Substitutions in a nanobody designed against ParE

The target was plasmid stabilization system protein ParE from Hyphomicrobiales.

Target sequence: MTKFTPTAAAFIRKERSYLIGNSRAAARRFVEDIGSVVRMLNEYPQAGAELDLLKGTPLQGVRRWVKGNYTFDYELDAEGEAVVILVRHHAQDDPFLTYEPDDNEDCDP

Starting nanobody sequence: QVQLQESGGGVVGPGGSLRLACAFSGRTSSIVIVAWFRQTPGEERDFVAAIIMPIGRTSYGDFVEGRFTITRDNAKNTVNLQMNFLKPEDTADYYCAAVTSSSRRATAHYWGQGTQVTVSS

Structure prediction before any mutation:
């Protein structure tokens, strides 16, 4: 069963409350999306992409799943079940998205 | 965009201590993970330490053997690496790197320019 850290759960509560204040429909979709992510991670805990920086380190296996406007960073526990450690809104209009993935300047050690 | 700058490197004798800092600027609220790596010429980078910024959980490379401590200072937008009981084998360029949440992609990360640590008698 997918678990959430206190930090991840707090974000979800705060985001739901924010959305309720702005659009009850957006709040319902957010709750439905959380449920969808939980069901997906219960069945396919290894489906998320491993964070590239962490390959070959003791934190190898921290993974990212994307649903709607949110990222879900998680790891697997000793039983192989997902533990979501962070939920954040990714910035779709962030001007830095244009430069990050293909920019050799960011990859230079 | 996040920018990283290391500081605190230098020359120290065996058994000595140094404190490295990784200072963040730009969109720093998006930082998820900060890690330290080190590299000697002609070798691949070695993992030193990492911290998951929102929850404070840390991890260390095996060679650290309890000698180094990674900490965060949210007020100063820094992550520090306290290095104690330094050995000649710890001589390397030390780099900080950060994974951010501002991108959907798992490959999105940033590097600092490095700071040299030299342990010699």
């Amino acid at each position: 069963m997918t678990k959430f850290t206190p930090t991840a759960a707090a974000f979800i509560r705060k985001e739901r409350s924010y959305l309720i204040g702005n659009s009850r429909a957006a709040a319902r979709r957010f709750v439905e999306d959380i449920g969808s992510v939980v069901r997906m991670l219960n069945e396919y805990p290894q489906a998320g992409a491993e964070l590239d920086l962490l390959k070959g380190t003791p934190l190898q296996g921290v993974r990212r799943w994307v649903k709607g406007n949110y990222t879900f960073d998680y790891e697997l526990d000793a039983e192989g079940e997902a533990v979501v450690i962070l939920v954040r809104h990714h910035a779709q209009d962030d001007p830095f998205l244009t430069y990050e993935p293909d920019d050799n300047e960011d990859c230079d050690p | 965009q996040v920018q990283l700058q290391e500081s605190g490197g230098g020359v120290v004798g065996p058994g000595g201590s140094l404190r490295l800092a990784c200072a963040f600027s730009g969109r720093t609220s998006s930082i998820v993970i900060v890690a330290w790596f080190r590299q000697t010429p002609g070798e691949e980078r070695d993992f030193v330490a990492a911290i998951i910024m929102p929850i404070g959980r840390t991890s260390y490379g095996d060679f650290v053997e309890g000698r180094f401590t990674i900490t965060r200072d949210n007020a100063k937008n820094t992550v520090n690496l306290q290095m104690n009981f330094l050995k000649p084998e710890d001589t390397a360029d030390y780099y900080c790197a950060a994974v951010t949440s501002s991108s959907r992609r798992a490959t999105a990360h940033y590097w600092g320019q490095g700071t040299q640590v030299t342990v010699s008698s």

All structures, and all gains, losses and neutral effects described here, were computed rather than measured.

1. Ser101→Gln, in CDR3, was predicted to bind more weakly than the starting design, which remained the baseline. Serine had rested against target Arg88. The glutamine variant could not be placed reliably, so its contacts offered no explanation.

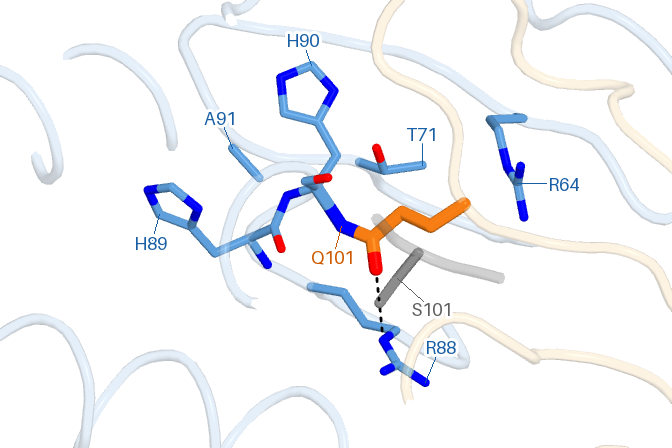
Ser101→Gln near target Arg64, Thr71 and Arg88, with the old side chain gray, the new one orange and target residues blue. Dashes in these pictures mark polar contacts in a single prediction; the description keeps to bonds found in a majority of the models.

2. Gly26→Tyr, in CDR1, was predicted to be advantageous and entered the baseline. Glycine had made no persistent contact, whereas tyrosine grazed target Asp93, and binder Ser102 now met target Asp94. These modest additions did not clearly account for the gain.

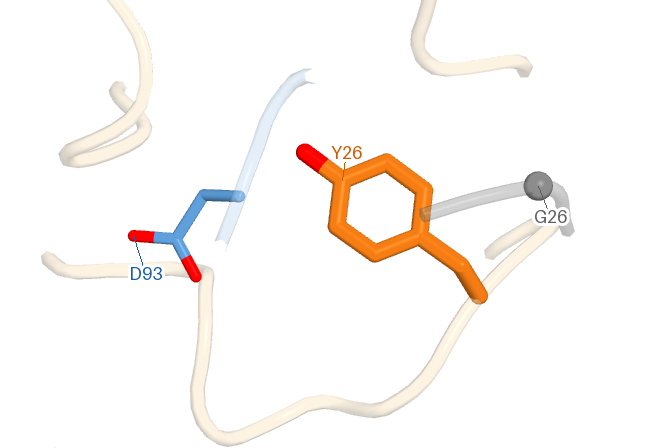
Gly26→Tyr with target Asp93.

3. Arg105→Leu/Tyr110→Arg, in CDR3, scored about level with the baseline and was not kept. Arg105 had only brushed the target, while leucine packed against target Ala49 and Arg64. Arg110 skimmed target Phe96, where tyrosine had lacked a steady partner. The binder shifted, and gains and losses along CDR3 may have offset each other.

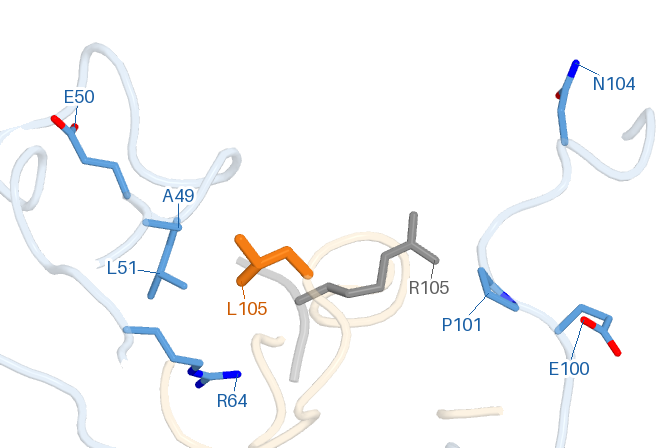
Arg105→Leu with target Ala49, Arg64 and Pro101.

4. Ser29→Phe, in CDR1, was predicted to be tolerated but was not adopted. A backbone hydrogen bond to target Arg88 gave way to a glancing contact, and the repositioned binder lost the contact between its Ser102 and target Asp94. The ring apparently found little surface to cover.

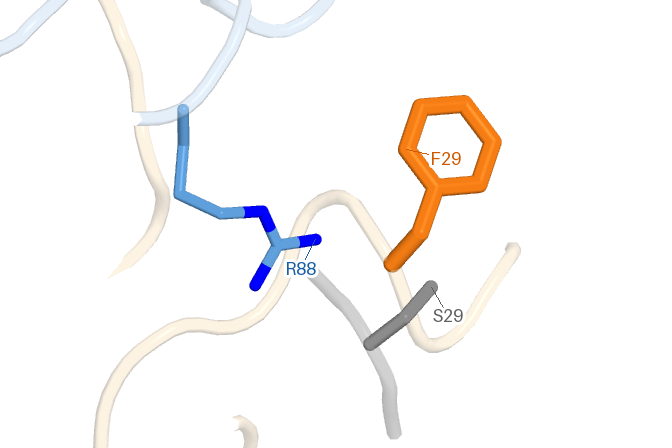
Ser29→Phe with target Arg88.

5. Ser101→Arg was inferior to the baseline by the score and was discarded. Arginine kept serine's packing on target Arg88 and also reached Leu86, with a change in pose. Placing its positive charge beside that of target Arg88 probably outweighed the added packing.

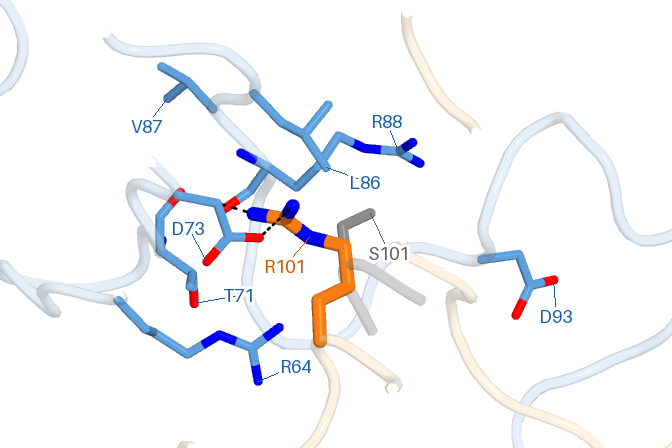
Ser101→Arg with target Asp73, Leu86 and Arg88.

6. Val32→Phe, in CDR1, was predicted to bind much more tightly and was carried forward. Valine had reached only target Leu86, whereas phenylalanine lay against Leu51, Val62, Asp73, Ile85 and Leu86. The larger ring probably filled a mostly hydrophobic hollow that valine had left open. As the pose adjusted, binder Pro54 gained target Thr7 and Ile85, and binder Arg105 formed a backbone hydrogen bond to target Arg64, although binder Ser102 left target Asp94.

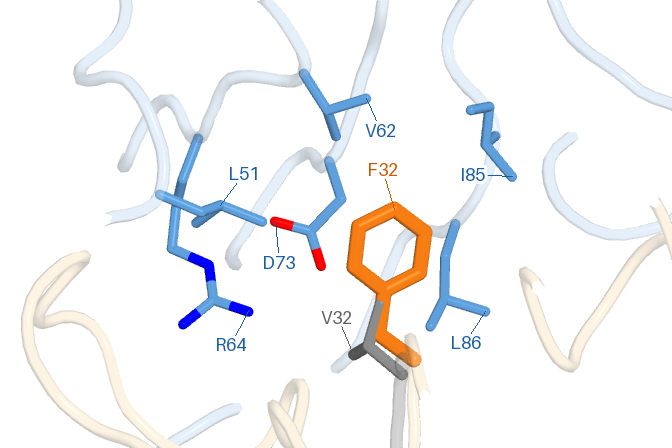
Val32→Phe with target Leu51, Val62, Asp73, Ile85 and Leu86.

7. Ser29→Phe/Pro54→Trp, in CDR1 and CDR2, was predicted to be damaging and was dropped. Position 29 exchanged its backbone hydrogen bond to target Arg88 for packing on Asp93. Proline had touched target Thr7, Ile85 and Leu86, but tryptophan retained only Leu86. The binder moved, detaching its Ala106 from target Leu51 and Asp52. Trial 4 made tryptophan the likelier cause, though that test used an earlier baseline.

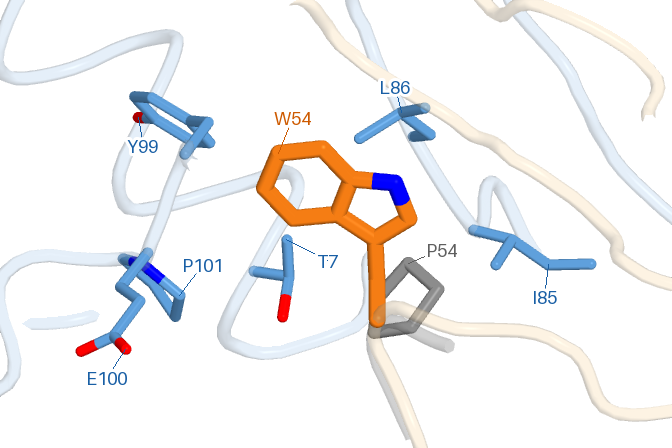
Pro54→Trp with target Thr7, Ile85 and Leu86.

8. Ser102→Asp/Thr107→Asp, in CDR3, was superior by the score, and both substitutions joined the baseline. Position 102 traded packing on target Asp93 for a hydrogen bond between its backbone and that of target Ala91. Position 107 stayed against target Asp52, now with a potentially repulsive like charge. Binder Arg104 gained a backbone hydrogen bond to target Asp94, and binder Ala108 and Tyr110 settled on target Phe96. A better-seated loop may explain the gain, which could not be assigned to either substitution.

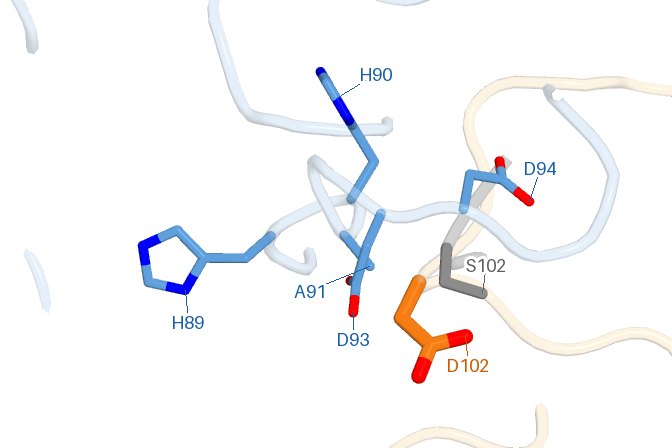
Ser102→Asp with target Ala91, Asp93 and Asp94.

9. Ala108→Ile, in CDR3, left predicted binding essentially unchanged, and alanine was retained. Isoleucine did not maintain alanine's contact with target Phe96. Hydrogen bonds from binder Ser103 and Arg104 to target Asp94 also disappeared, suggesting that these interactions were dispensable.

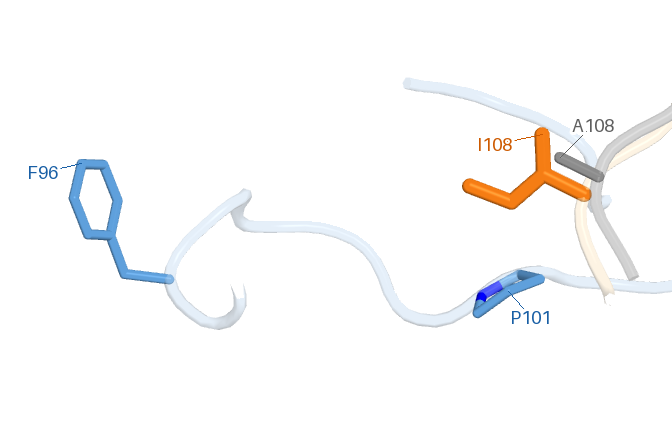
Ala108→Ile with target Phe96 and Pro101.

10. With Ser103→Lys, in CDR3, the nanobody was predicted to bind more weakly, so the baseline stood. Serine had made a backbone hydrogen bond to target Arg64 and a hydrogen bond to Asp94. In an altered pose, lysine merely grazed target His90 and Gln92. The long side chain may have pulled this part of the loop out of place.

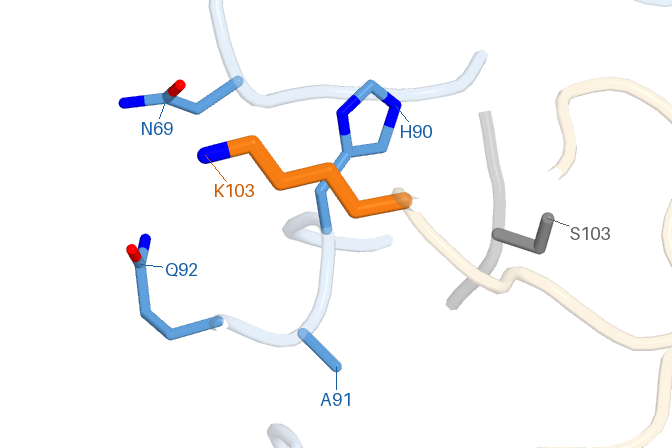
Ser103→Lys with target His90 and Gln92, the old binder superimposed on the new pose.

11. Ser101→Gly was predicted to be neutral and was not carried forward. Glycine preserved the backbone hydrogen bond to target Thr71 but gave up serine's hydrogen bond to Asp73 and its packing on Leu86 and Arg88. The serine side chain therefore seemed to matter less than the placement of the backbone.

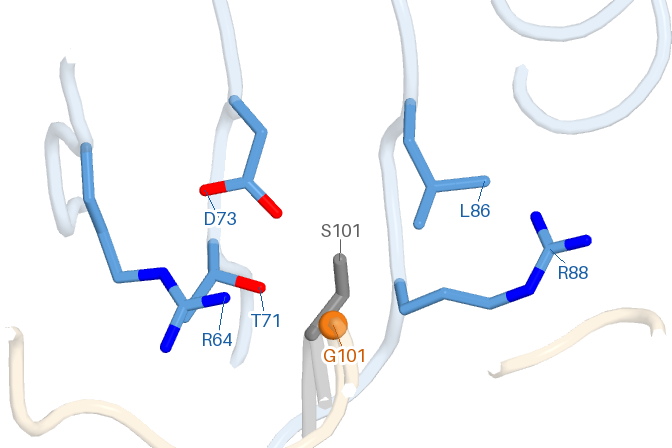
Ser101→Gly with target Thr71, Asp73, Leu86 and Arg88.

12. Ser101→Pro/Asp102→Gly was predicted to be tolerated, without displacing the baseline. Proline still lay against target Leu86 and Arg88 but lacked serine's hydrogen bonds to Thr71 and Asp73. In a shifted pose, the backbone at binder position 102 bonded to target Thr71 and His90 instead of Ala91, which may have compensated.

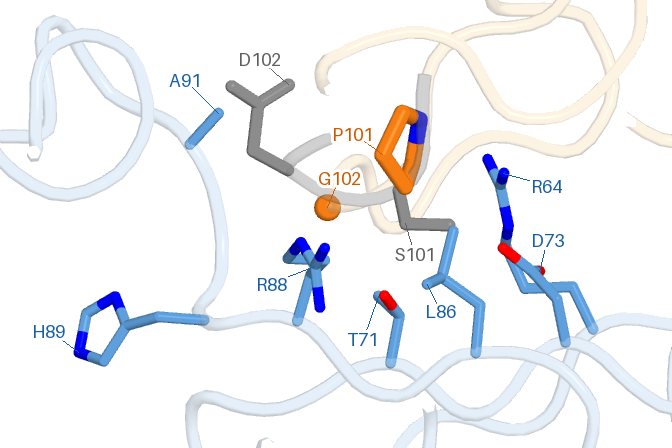
Ser101→Pro/Asp102→Gly with target Thr71, Leu86, Arg88 and Ala91.

13. Ser101→Pro alone was predicted to be severely damaging and was rejected. Of serine's contacts, only packing on target Arg88 survived. The binder moved, and its Ser103 lost hydrogen bonds to target Arg64 and Asp94. Proline restricts the backbone and has no amide hydrogen to donate. The flexible Gly102 in trial 12 had probably let the loop accommodate it and still reach target Thr71.

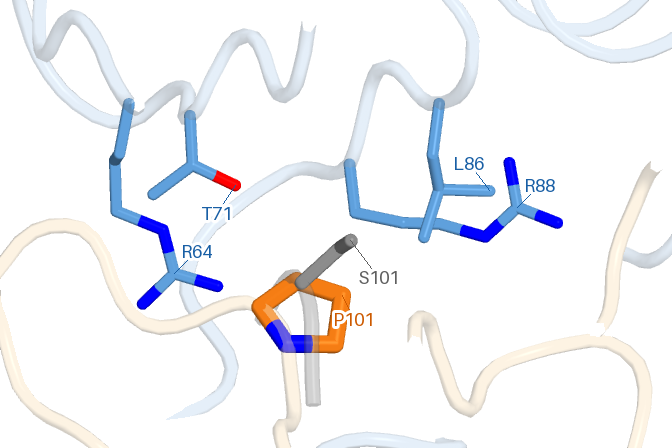
Ser101→Pro with target Arg64, Thr71 and Arg88, the old binder superimposed on the new pose.

14. Val99→Trp, in CDR3, was far inferior by the score and was not kept. Valine had sat against target Leu53, whereas tryptophan contacted Leu51 and Leu54 and hydrogen-bonded to the Asp52 backbone. Binder Ala97 lost target Leu53, and framework Phe37 lost both Leu53 and Thr57. The bulky indole appeared to make its contacts at the expense of the surrounding packing.

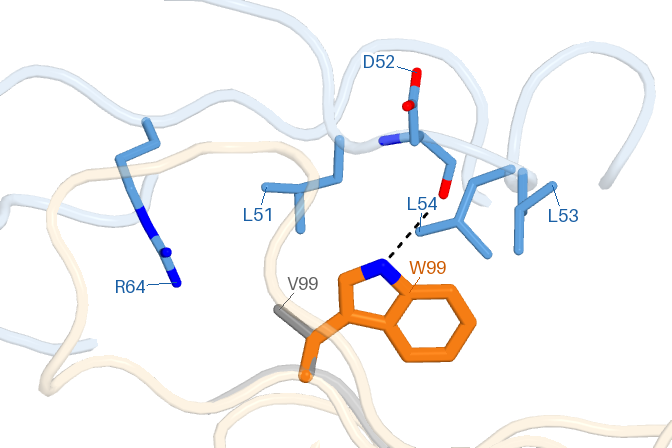
Val99→Trp with target Leu51, Asp52, Leu53 and Leu54.

15. Phe32→Val/Asp102→Ser was predicted to bind much more weakly, and neither reversion was retained. Valine kept target Asp73 and Leu86 but no longer reached Leu51, Val62 or Ile85. Position 102 returned to target Asp93, losing its backbone bond to Ala91. Trial 6 suggested that removing the ring was costly, although the two effects were not separated here.

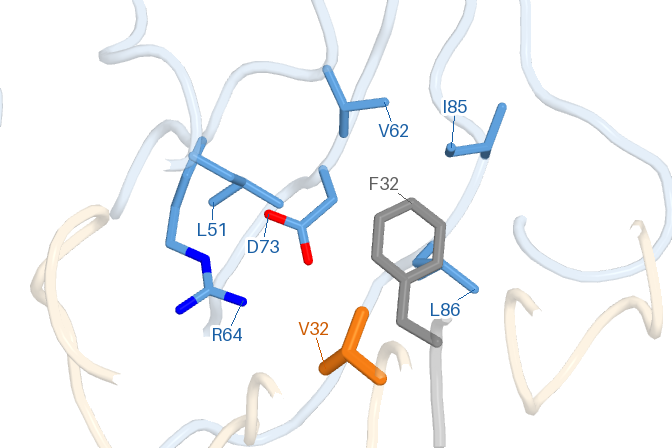
Phe32→Val with target Leu51, Val62, Ile85 and Leu86.

16. Val99→Phe/Ser103→His was predicted to be strongly damaging and left the baseline in place. Phe99 added target Leu51 and Leu54 to valine's contact with Leu53. Binder His103 kept the backbone bond to target Arg64 but exchanged the bond to Asp94 for packing on Leu97. The pose changed, separating binder Phe32, Ile33 and Phe37 from target Leu51, Leu54 and Thr57, respectively. Crowding at position 99 was plausible, as in trial 14, but histidine may have contributed.

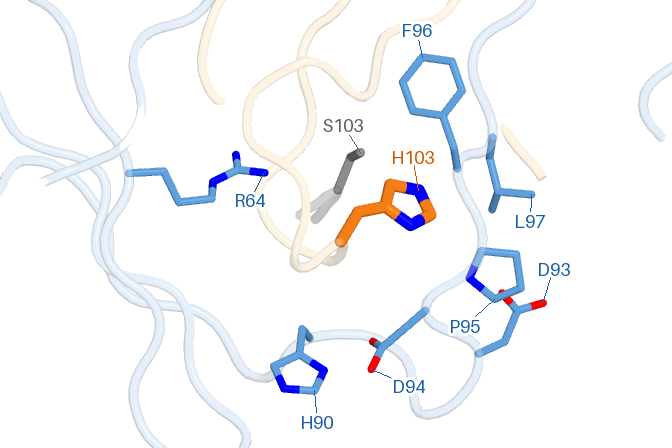
Ser103→His with target Arg64, Asp94 and Leu97.

The best design was that of trial 8, carrying Gly26→Tyr/Val32→Phe/Ser102→Asp/Thr107→Asp. It was predicted to bind much more tightly than the starting nanobody, and its interface was modelled with confidence.

Final sequence: QVQLQESGGGVVGPGGSLRLACAFSYRTSSIFIVAWFRQTPGEERDFVAAIIMPIGRTSYGDFVEGRFTITRDNAKNTVNLQMNFLKPEDTADYYCAAVTSDSRRADAHYWGQGTQVTVSS

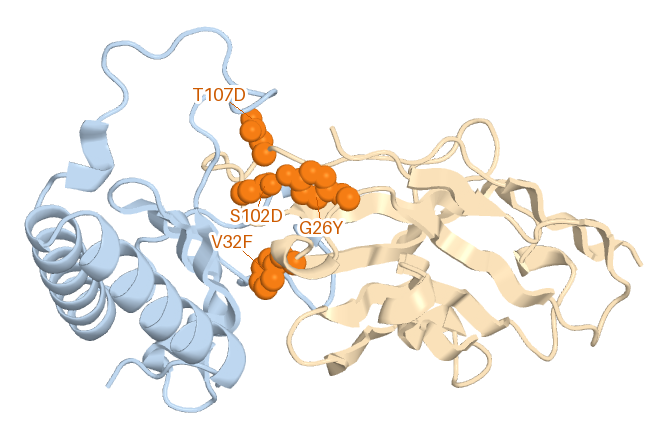
The final complex, with the target pale blue, the binder pale orange and the side chains that differ from the start as orange spheres.

The predictions favored, above all, a large hydrophobic side chain at binder position 32, where phenylalanine spanned target Leu51, Val62, Ile85 and Leu86. Nearby they favored compact residues: binder Val99, which joined Phe37, Ala97 and Trp111 around target Leu53, and probably binder Pro54 against target Ile85 and Leu86. Binder Tyr26 helped despite little contact, and Asp102 and Asp107 helped as a pair. Salt bridges from binder Arg57 and Arg104 to target Glu75 and Asp103, respectively, were present but untested.

In CDR3, the predictions favored small residues, serine or glycine at 101 and serine at 103, with backbone hydrogen bonds to target Thr71 and Arg64. They disfavored aromatic bulk at 99 and probably 54, glutamine or arginine at 101, lysine at 103, and proline at 101 unless glycine followed it.